# A helical minibinder against Campylobacter insulaenigrae TonB

The binder covers a surface of the energy transducer TonB from Campylobacter insulaenigrae that combines the exposed side of a helix, the loop leading out of it, and neighbouring helical turns. It is an 85-residue minibinder that meets this surface with its first two helices. Structures and changes in binding both come from a predictive model's assessment of each variant's interface, and none is measured.

Target sequence: NNSTISSTTINNNDFLKEIKLAIDNTLVYPRQAQKMRMSGEVLVEFTWTNQQILKNIKIITPSKYKLLNESALQTIHLASKYFPKYDQTFNIRIPIIYKIN

Starting binder: DFILEFMSARIRYFDPLKAKIKASLEAGEVDEDEKLDLREARRQLRIMLEYLNSLKDPSEEEKELKRQFKRAYREYDELIEEVAA

The two are predicted to dock like this:
Amino acid sequence: NNSTISSTTINNNDFLKEIKLAIDNTLVYPRQAQKMRMSGEVLVEFTWTNQQILKNIKIITPSKYKLLNESALQTIHLASKYFPKYDQTFNIRIPIIYKIN
Amino acid sequence: DFILEFMSARIRYFDPLKAKIKASLEAGEVDEDEKLDLREARRQLRIMLEYLNSLKDPSEEEKELKRQFKRAYREYDELIEEVAA
């Protein structure tokens, strides 16, 4: 499927806001990364199909920490259980943000 | 509706975690990883509440979800304080 969404902003698209909510809420900050105060951003790309199948997950821009990069991929897998159902297939780029609280 | 389905599923996630840590507290065995789990759960609950608080003219179902998440947040916040004492 050749459908795409702009990767630069969340453009008032309720679908992208719901994807981000699912990702942010299922994000598990790795225990060692928390203890070592690692922070950063991982830009991930993946396809969410019109049959609710997650495909082609990859890192476009890694953080400087392998632990965060691995966590970001795992987070997309876990969050996909909660992604919205839609009639189109999307190729999505979204940053996964790790901040110390 | 995505919001209703997602948030209803997520609120059920927090009950078993809370119960596990309360049991650890009663046993006097709350370790550092469980303390981090509490803070992470509170962070997730805060994100959900912030989203629900941003809704303009929420439905009755959305208002009920907000009450449920607010109660869950308060319970985790209290548990964090008990563990710190």
């Amino acid at each position: 499927n050749n459908s795409t969404i702009s990767s630069t902003t969340i453009n008032n698209n309720d679908f992208l806001k719901e994807i981000k909510l699912a990702i942010d809420n299922t994000l598990v900050y790795p225990r060692q990364a928390q203890k070592m105060r690692m922070s950063g951003e991982v830009l991930v790309e993946f396809t969410w199909t019109n049959q609710q199948i997650l495909k082609n997950i990859k890192i476009i821009t890694p953080s400087k920490y392998k632990l965060l990069n691995e966590s970001a991929l795992q987070t997309i897998h876990l969050a996909s259980k909660y992604f919205p159902k839609y009639d189109q297939t999307f190729n999505i780029r979204i940053p996964i943000i790790y901040k110390i609280n | 509706d995505f919001i209703l389905e997602f948030m209803s599923a997520r609120i059920r996630y927090f009950d078993p975690l809370k119960a596990k840590i309360k049991a650890s507290l009663e046993a006097g065995e709350v370790d550092e990883d469980e303390k981090l789990d509490l803070r992470e759960a509170r962070r997730q609950l805060r994100i959900m509440l912030e989203y629900l608080n941003s809704l303009k003219d929420p439905s009755e179902e959305e208002k009920e979800l907000k009450r449920q998440f607010k109660r869950a947040y308060r319970e985790y916040d209290e548990l964090i304080e008990e563990v710190a004492a």

Every replacement is made in the binder, and each variant is built on and compared with the incumbent, the best design so far.

## The two binder helices

The first variant, R39->N, changes a helix 2 arginine that has no stable contact with the target. It leaves a weaker predicted binder, which the model cannot place with confidence. The contacts do not explain this, although asparagine is generally less suited to a helix than arginine.

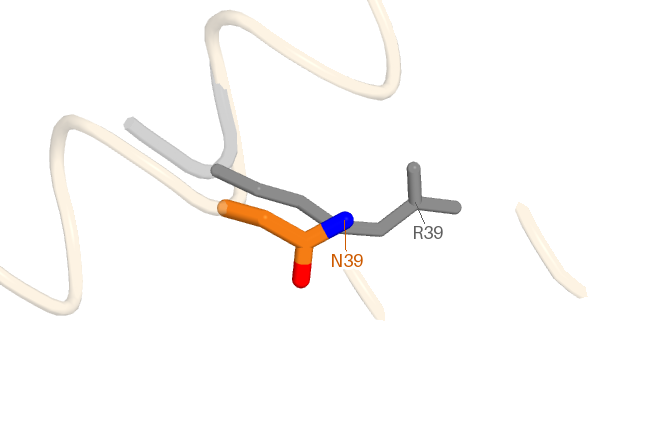
R39->N, with no target residue near enough to draw; close-ups show old side chains in gray, new ones in orange and target residues in blue. Dashes in these pictures mark polar contacts in a single prediction; the text counts only contacts that most of the models share.

I3->Y and R10->Y both lie in helix 1. I3 grazes target E18 and L21, while R10 hydrogen-bonds to the side chain and backbone of target N25. Adding the pair should make binding weaker. No reliable pose emerges; tyrosine may be unable to reproduce the arginine's bonds, but either replacement could be responsible.

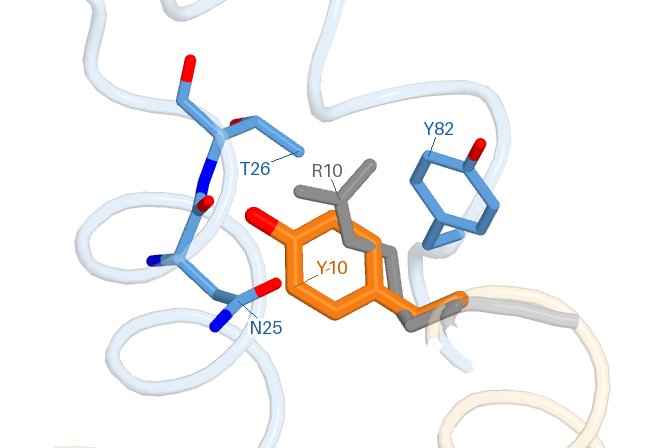
R10->Y, overlaid on the earlier design's pose, beside target N25, T26 and Y82.

The next variant combines F2->H, F6->Y, R43->N and I47->Y. F2 rests on target E18 and P84, and F6 on target L21, A22, N25 and Y82. R43 bonds to the backbone of target L27, and I47 brushes target L21 and D24. With these replacements, the modelled binder appears to bind less tightly. Its placement is uncertain, perhaps because both phenylalanine sites become more polar.

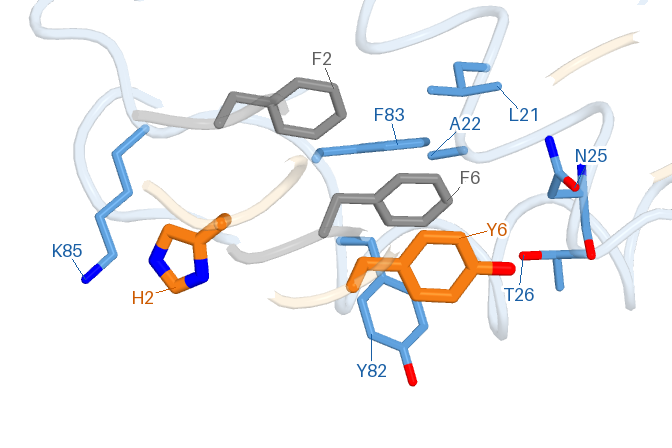
F6->Y and F2->H among target L21, A22, N25, T26, Y82, F83 and K85.

D33->Y and Q44->H alter two polar positions in helix 2. D33 forms salt bridges with target R31 and K35, and Q44 packs against and hydrogen-bonds to target N25. The pair leaves a weaker predicted binder. There is no dependable pose to inspect, so neither ring can be singled out as the poor fit.

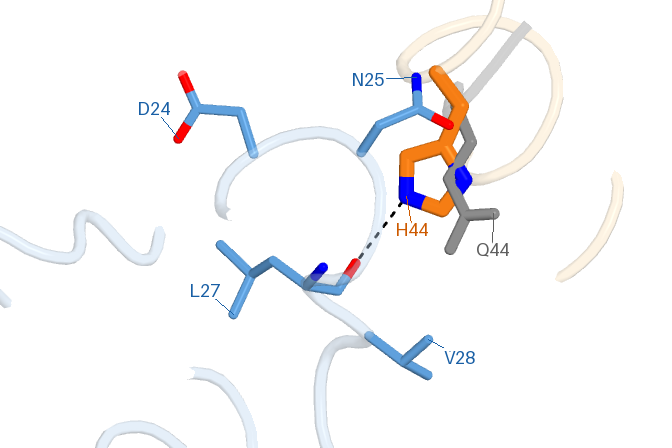
Q44->H beside target D24, N25, L27 and V28.

F2->L and M7->Y return to helix 1, where F2 lies against target E18 and P84 and M7 only just reaches target L21. Adding them should weaken binding. The model again finds no convincing arrangement, leaving the cause open, and the starting design remains the incumbent.

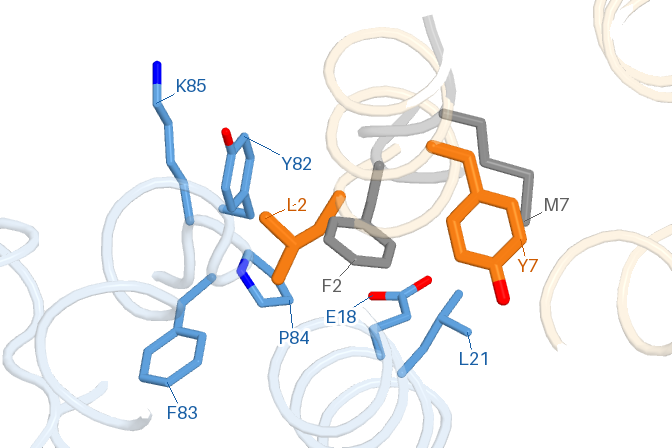
F2->L and M7->Y, overlaid on the earlier design's pose, near target E18, L21, Y82, F83, P84 and K85.

## The target's Y29 loop and the helix before it

E40->F replaces a helix 2 glutamate in glancing contact with target L27, Y29 and Q34. With it, the binder appears in the model to bind more tightly. F40 packs against target L27 and Y29, whose nonpolar surfaces probably suit a ring better than a carboxylate. The gain belongs to this single replacement, which is carried forward.

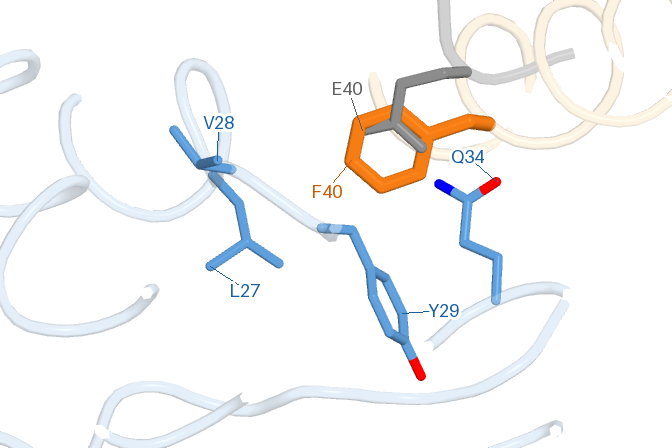
E40->F beside target L27, V28, Y29 and Q34.

In the new incumbent, I3 has no persistent target contact and I47 rests against target D24. I3->M with I47->K leaves a stronger predicted binder, and both are kept. M3 reaches target E18, and K47 stays against D24. Binder Q44 gains a bond to the D24 backbone, while binder F2 and M48 lose their packing on target E18 and N25, respectively. Methionine's reach and a positive charge beside an aspartate are both plausible benefits.

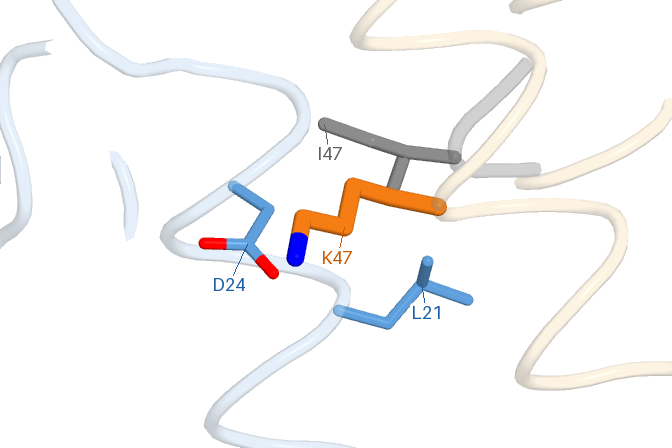
I47->K beside target L21 and D24.

## The binder's amino terminus and the middle of the interface

F2->Y, R10->Q, R43->Q and S54->K come together. F2 now lies on target Y82, F83 and P84, and R10 bonds to target N25. R43 skims target I97 and K99, and S54 hydrogen-bonds to target K17. Adding this set should make binding much weaker. No trustworthy pose results. Glutamine may be too short to stand in for R10, and a lysine at 54 could repel target K17.

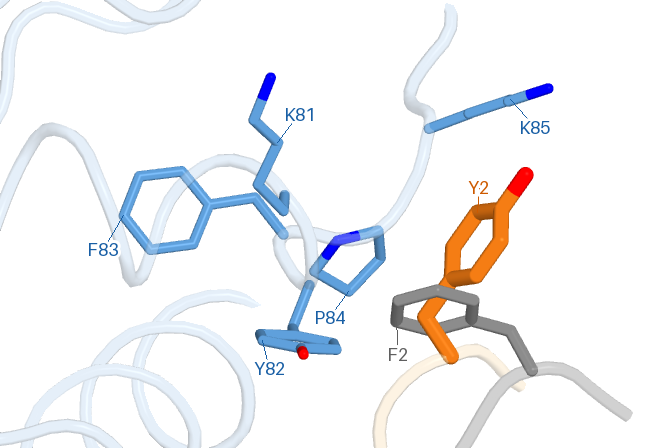
F2->Y, overlaid on the earlier design's pose, beside target K81, Y82, F83, P84 and K85.

R10->E and M48->Q change the arginine bonded to target N25 and a methionine packed against target L21. With both, the binder appears to bind far less tightly in the prediction. It cannot be positioned reliably. Glutamate cannot donate arginine's hydrogen bonds, and glutamine brings a polar group to a leucine surface, so either could be costly.

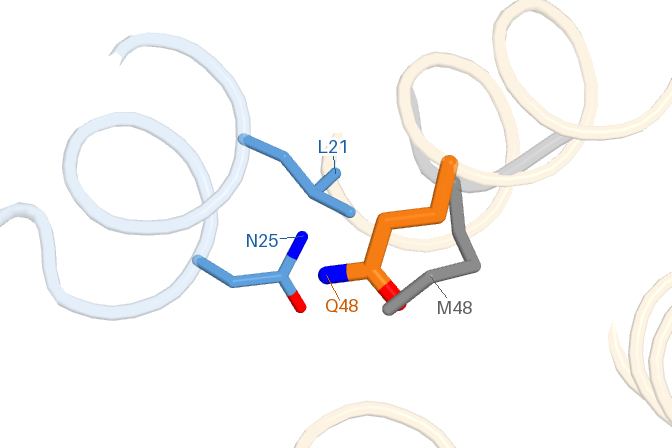
M48->Q, overlaid on the earlier design's pose, beside target L21 and N25.

F2->K replaces the ring on target Y82, F83 and P84, while D37->L replaces an aspartate salt-bridged to target R31. Together they leave a much weaker predicted binder, with no well-defined pose. Leucine cannot keep the salt bridge, which is a possible cause, although the variant does not separate the two replacements.

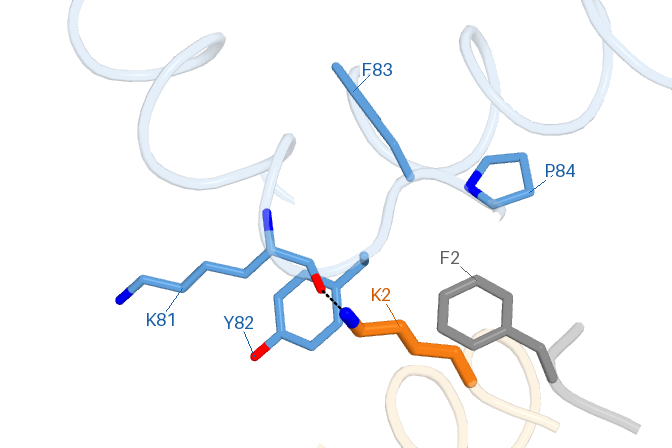
F2->K beside target K81, Y82, F83 and P84.

## Binder position 44 and target N25

Q44 packs against target N25 and hydrogen-bonds to the backbone of target D24 and N25. Adding Q44->R alone should make binding weaker. R44 bonds to the backbone of target N25 and L27, giving up the D24 bond and the packing on N25. Binder M3 and M7 gain contact with target L21, and binder M48 with N25, yet these do not compensate. The broad guanidinium group may sit less snugly against N25.

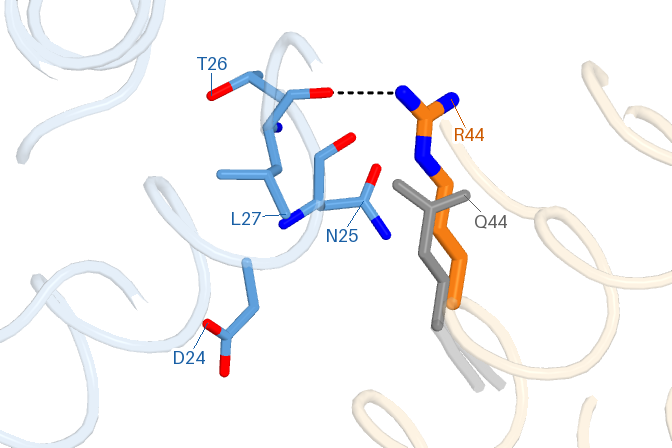
Q44->R beside target D24, N25, T26 and L27.

Q44->K changes the same glutamine, together with F14->Q, at a phenylalanine that scarcely meets target N25. With this pair, the modelled binder appears to bind more tightly, and it becomes the incumbent. K44 keeps the packing on N25 without the bonds to the target backbone, and Q14 has no lasting contact. Binder R43 gains a bond to the backbone of target I97, while binder F6 leaves target A22 and binder R10 loses its bond to the N25 backbone. A slender chain may suit position 44 better than arginine or histidine, but F14->Q could equally supply the gain.

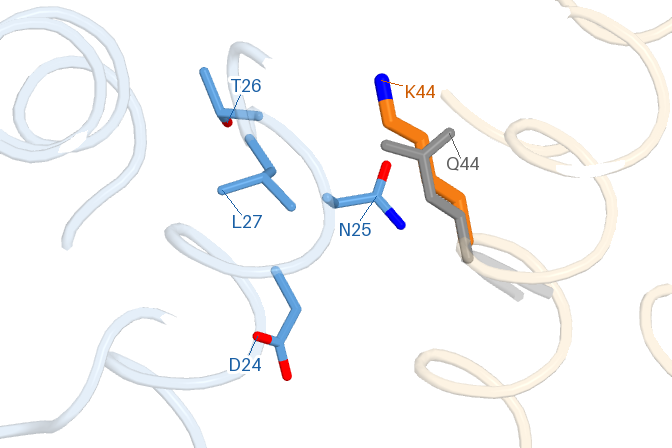
Q44->K beside target D24, N25, T26 and L27.

## From target Y82 to target I100

The next variant carries F2->K, A9->E, L36->F and F40->Q. F2 covers target Y82, F83 and P84, and A9 has no regular partner. L36 lies against target R31, Q34 and K35, and F40 against target L27 and Y29. The set leaves a stronger predicted binder and is carried forward whole.

K2 hydrogen-bonds to the backbone of target K81, and E9 to target Y82. F36 packs on target Y29, Q34 and I100, while Q40 makes only slight contact, so the ring covering Y29 has effectively moved one helical turn. Binder K44 and D33 gain bonds to the target L27 backbone and Q34, respectively, although binder R43 and S54 lose contacts. No replacement earns the credit alone. Because F2->K is tolerated here, suspicion for the earlier loss shifts toward D37->L, though the background differs.

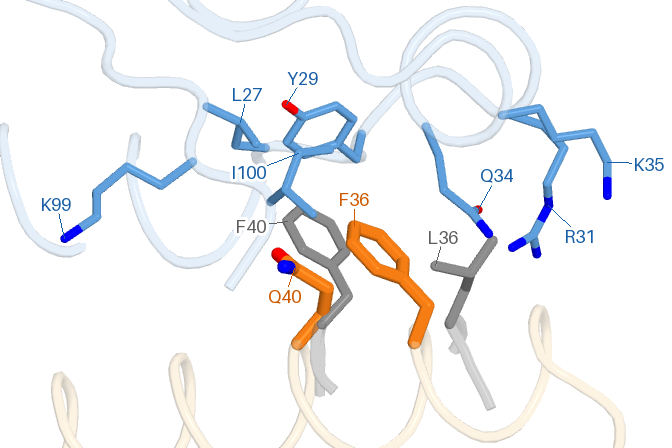
L36->F and F40->Q among target L27, Y29, R31, Q34, K35, K99 and I100.

E32->D, R43->W, R46->Q and M48->V all fall in helix 2. E32 grazes target Q34, R43 sits near the like charge of target K99, R46 has no stable contact, and M48 packs on target L21. Adding them should make binding little different, so the incumbent stays. W43 lies against target D24, V48 keeps the L21 contact, and D32 and Q46 remain peripheral. A smaller nonpolar residue seems sufficient at 48, unless opposing effects cancel.

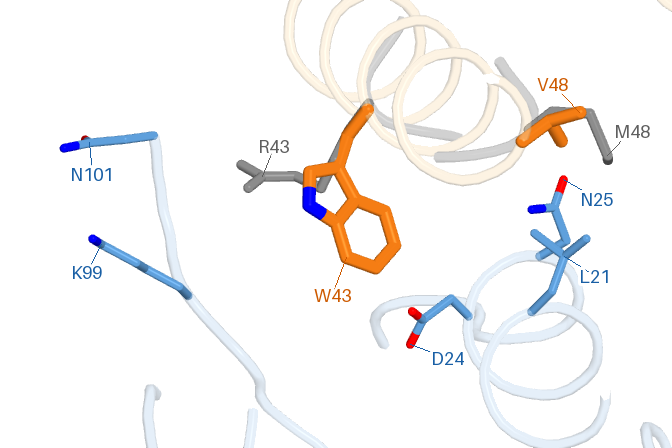
M48->V and R43->W near target L21, D24, N25, K99 and N101.

R10->L and R39->N remove arginines that now hydrogen-bond to target T26 and brush target I100, respectively. With both, the binder appears in the model to bind less tightly. L10 packs on target N25 without a hydrogen bond, N39 has no steady partner, and binder F6 loses target L21. The missing bond may matter, but R39->N is unfavorable alone in the starting design and could account for the decline.

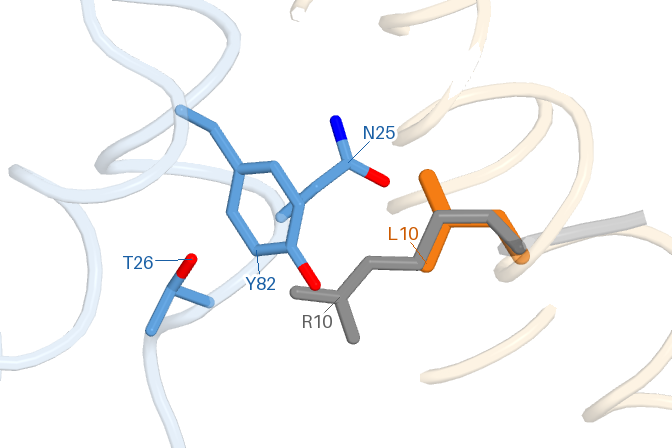
R10->L beside target N25, T26 and Y82.

F6->L, D33->N, Q40->I and R43->Y span both helices. F6 packs on target L21, A22, N25 and Y82, and D33 pairs with target R31 and K35 and bonds to target Q34. Q40 lightly touches target Y29, K99 and I100, and R43 is close to target K99. The set leaves a binder predicted to be about equally good, and it is not adopted.

L6 loses A22, and N33 keeps only its packing on R31. I40 packs on Y29 and I100, while Y43 bonds to target D24 and reaches I100. Binder K2, M3 and E5 settle against target Y82 as K2 loses its backbone bond. The new packing may offset the lost salt bridges.

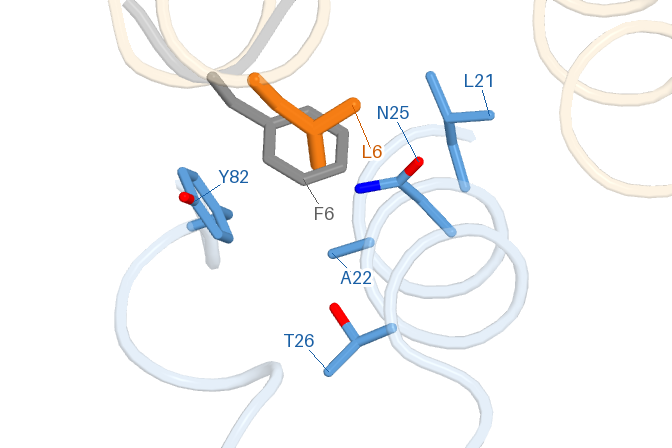
F6->L among target L21, A22, N25, T26 and Y82.

## The interface as a whole

The best design carries F2->K, I3->M, A9->E, F14->Q, L36->F, F40->Q, Q44->K and I47->K. Its interface is modelled with confidence, and its predicted binding is far better than that of the start.

Final binder: DKMLEFMSERIRYQDPLKAKIKASLEAGEVDEDEKFDLRQARRKLRKMLEYLNSLKDPSEEEKELKRQFKRAYREYDELIEEVAA

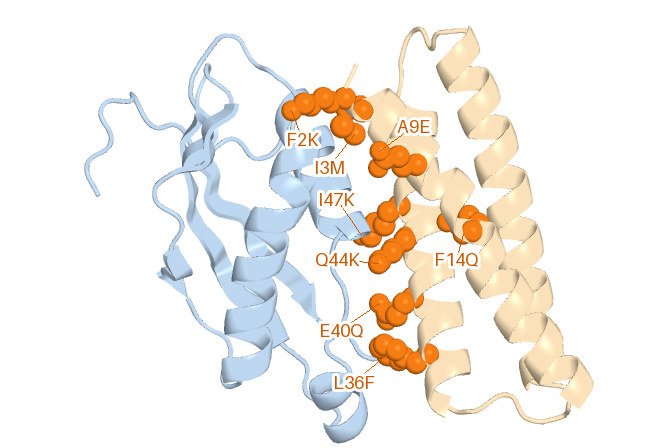
The final complex, with the target in pale blue, the binder in pale orange and side chains that differ from the start as orange spheres.

The predictions favor nonpolar cover for target L21, supplied by binder M3, F6, M48 and Y51, with smaller nonpolar residues apparently tolerated at 6 and 48. They also favor a ring against target Y29, from position 40 or 36; E40->F is the only gain traced to a single replacement.

Around this core, the favored design has hydrogen-bonding side chains at binder 2 and 9 for target K81 and Y82, arginine at 10 near target N25 and T26, and lysine at 44 along N25. Binder D33 and D37 complement the basic patch of target R31 and K35, although D33 can be exchanged when other positions change with it. Position 43 appears permissive.

The predictions argue most directly against asparagine at 39 and arginine at 44. Replacing R10, removing the acid at 37 or making 48 polar also accompanies weaker predicted binding, but each is tested only alongside other replacements and remains a tentative warning.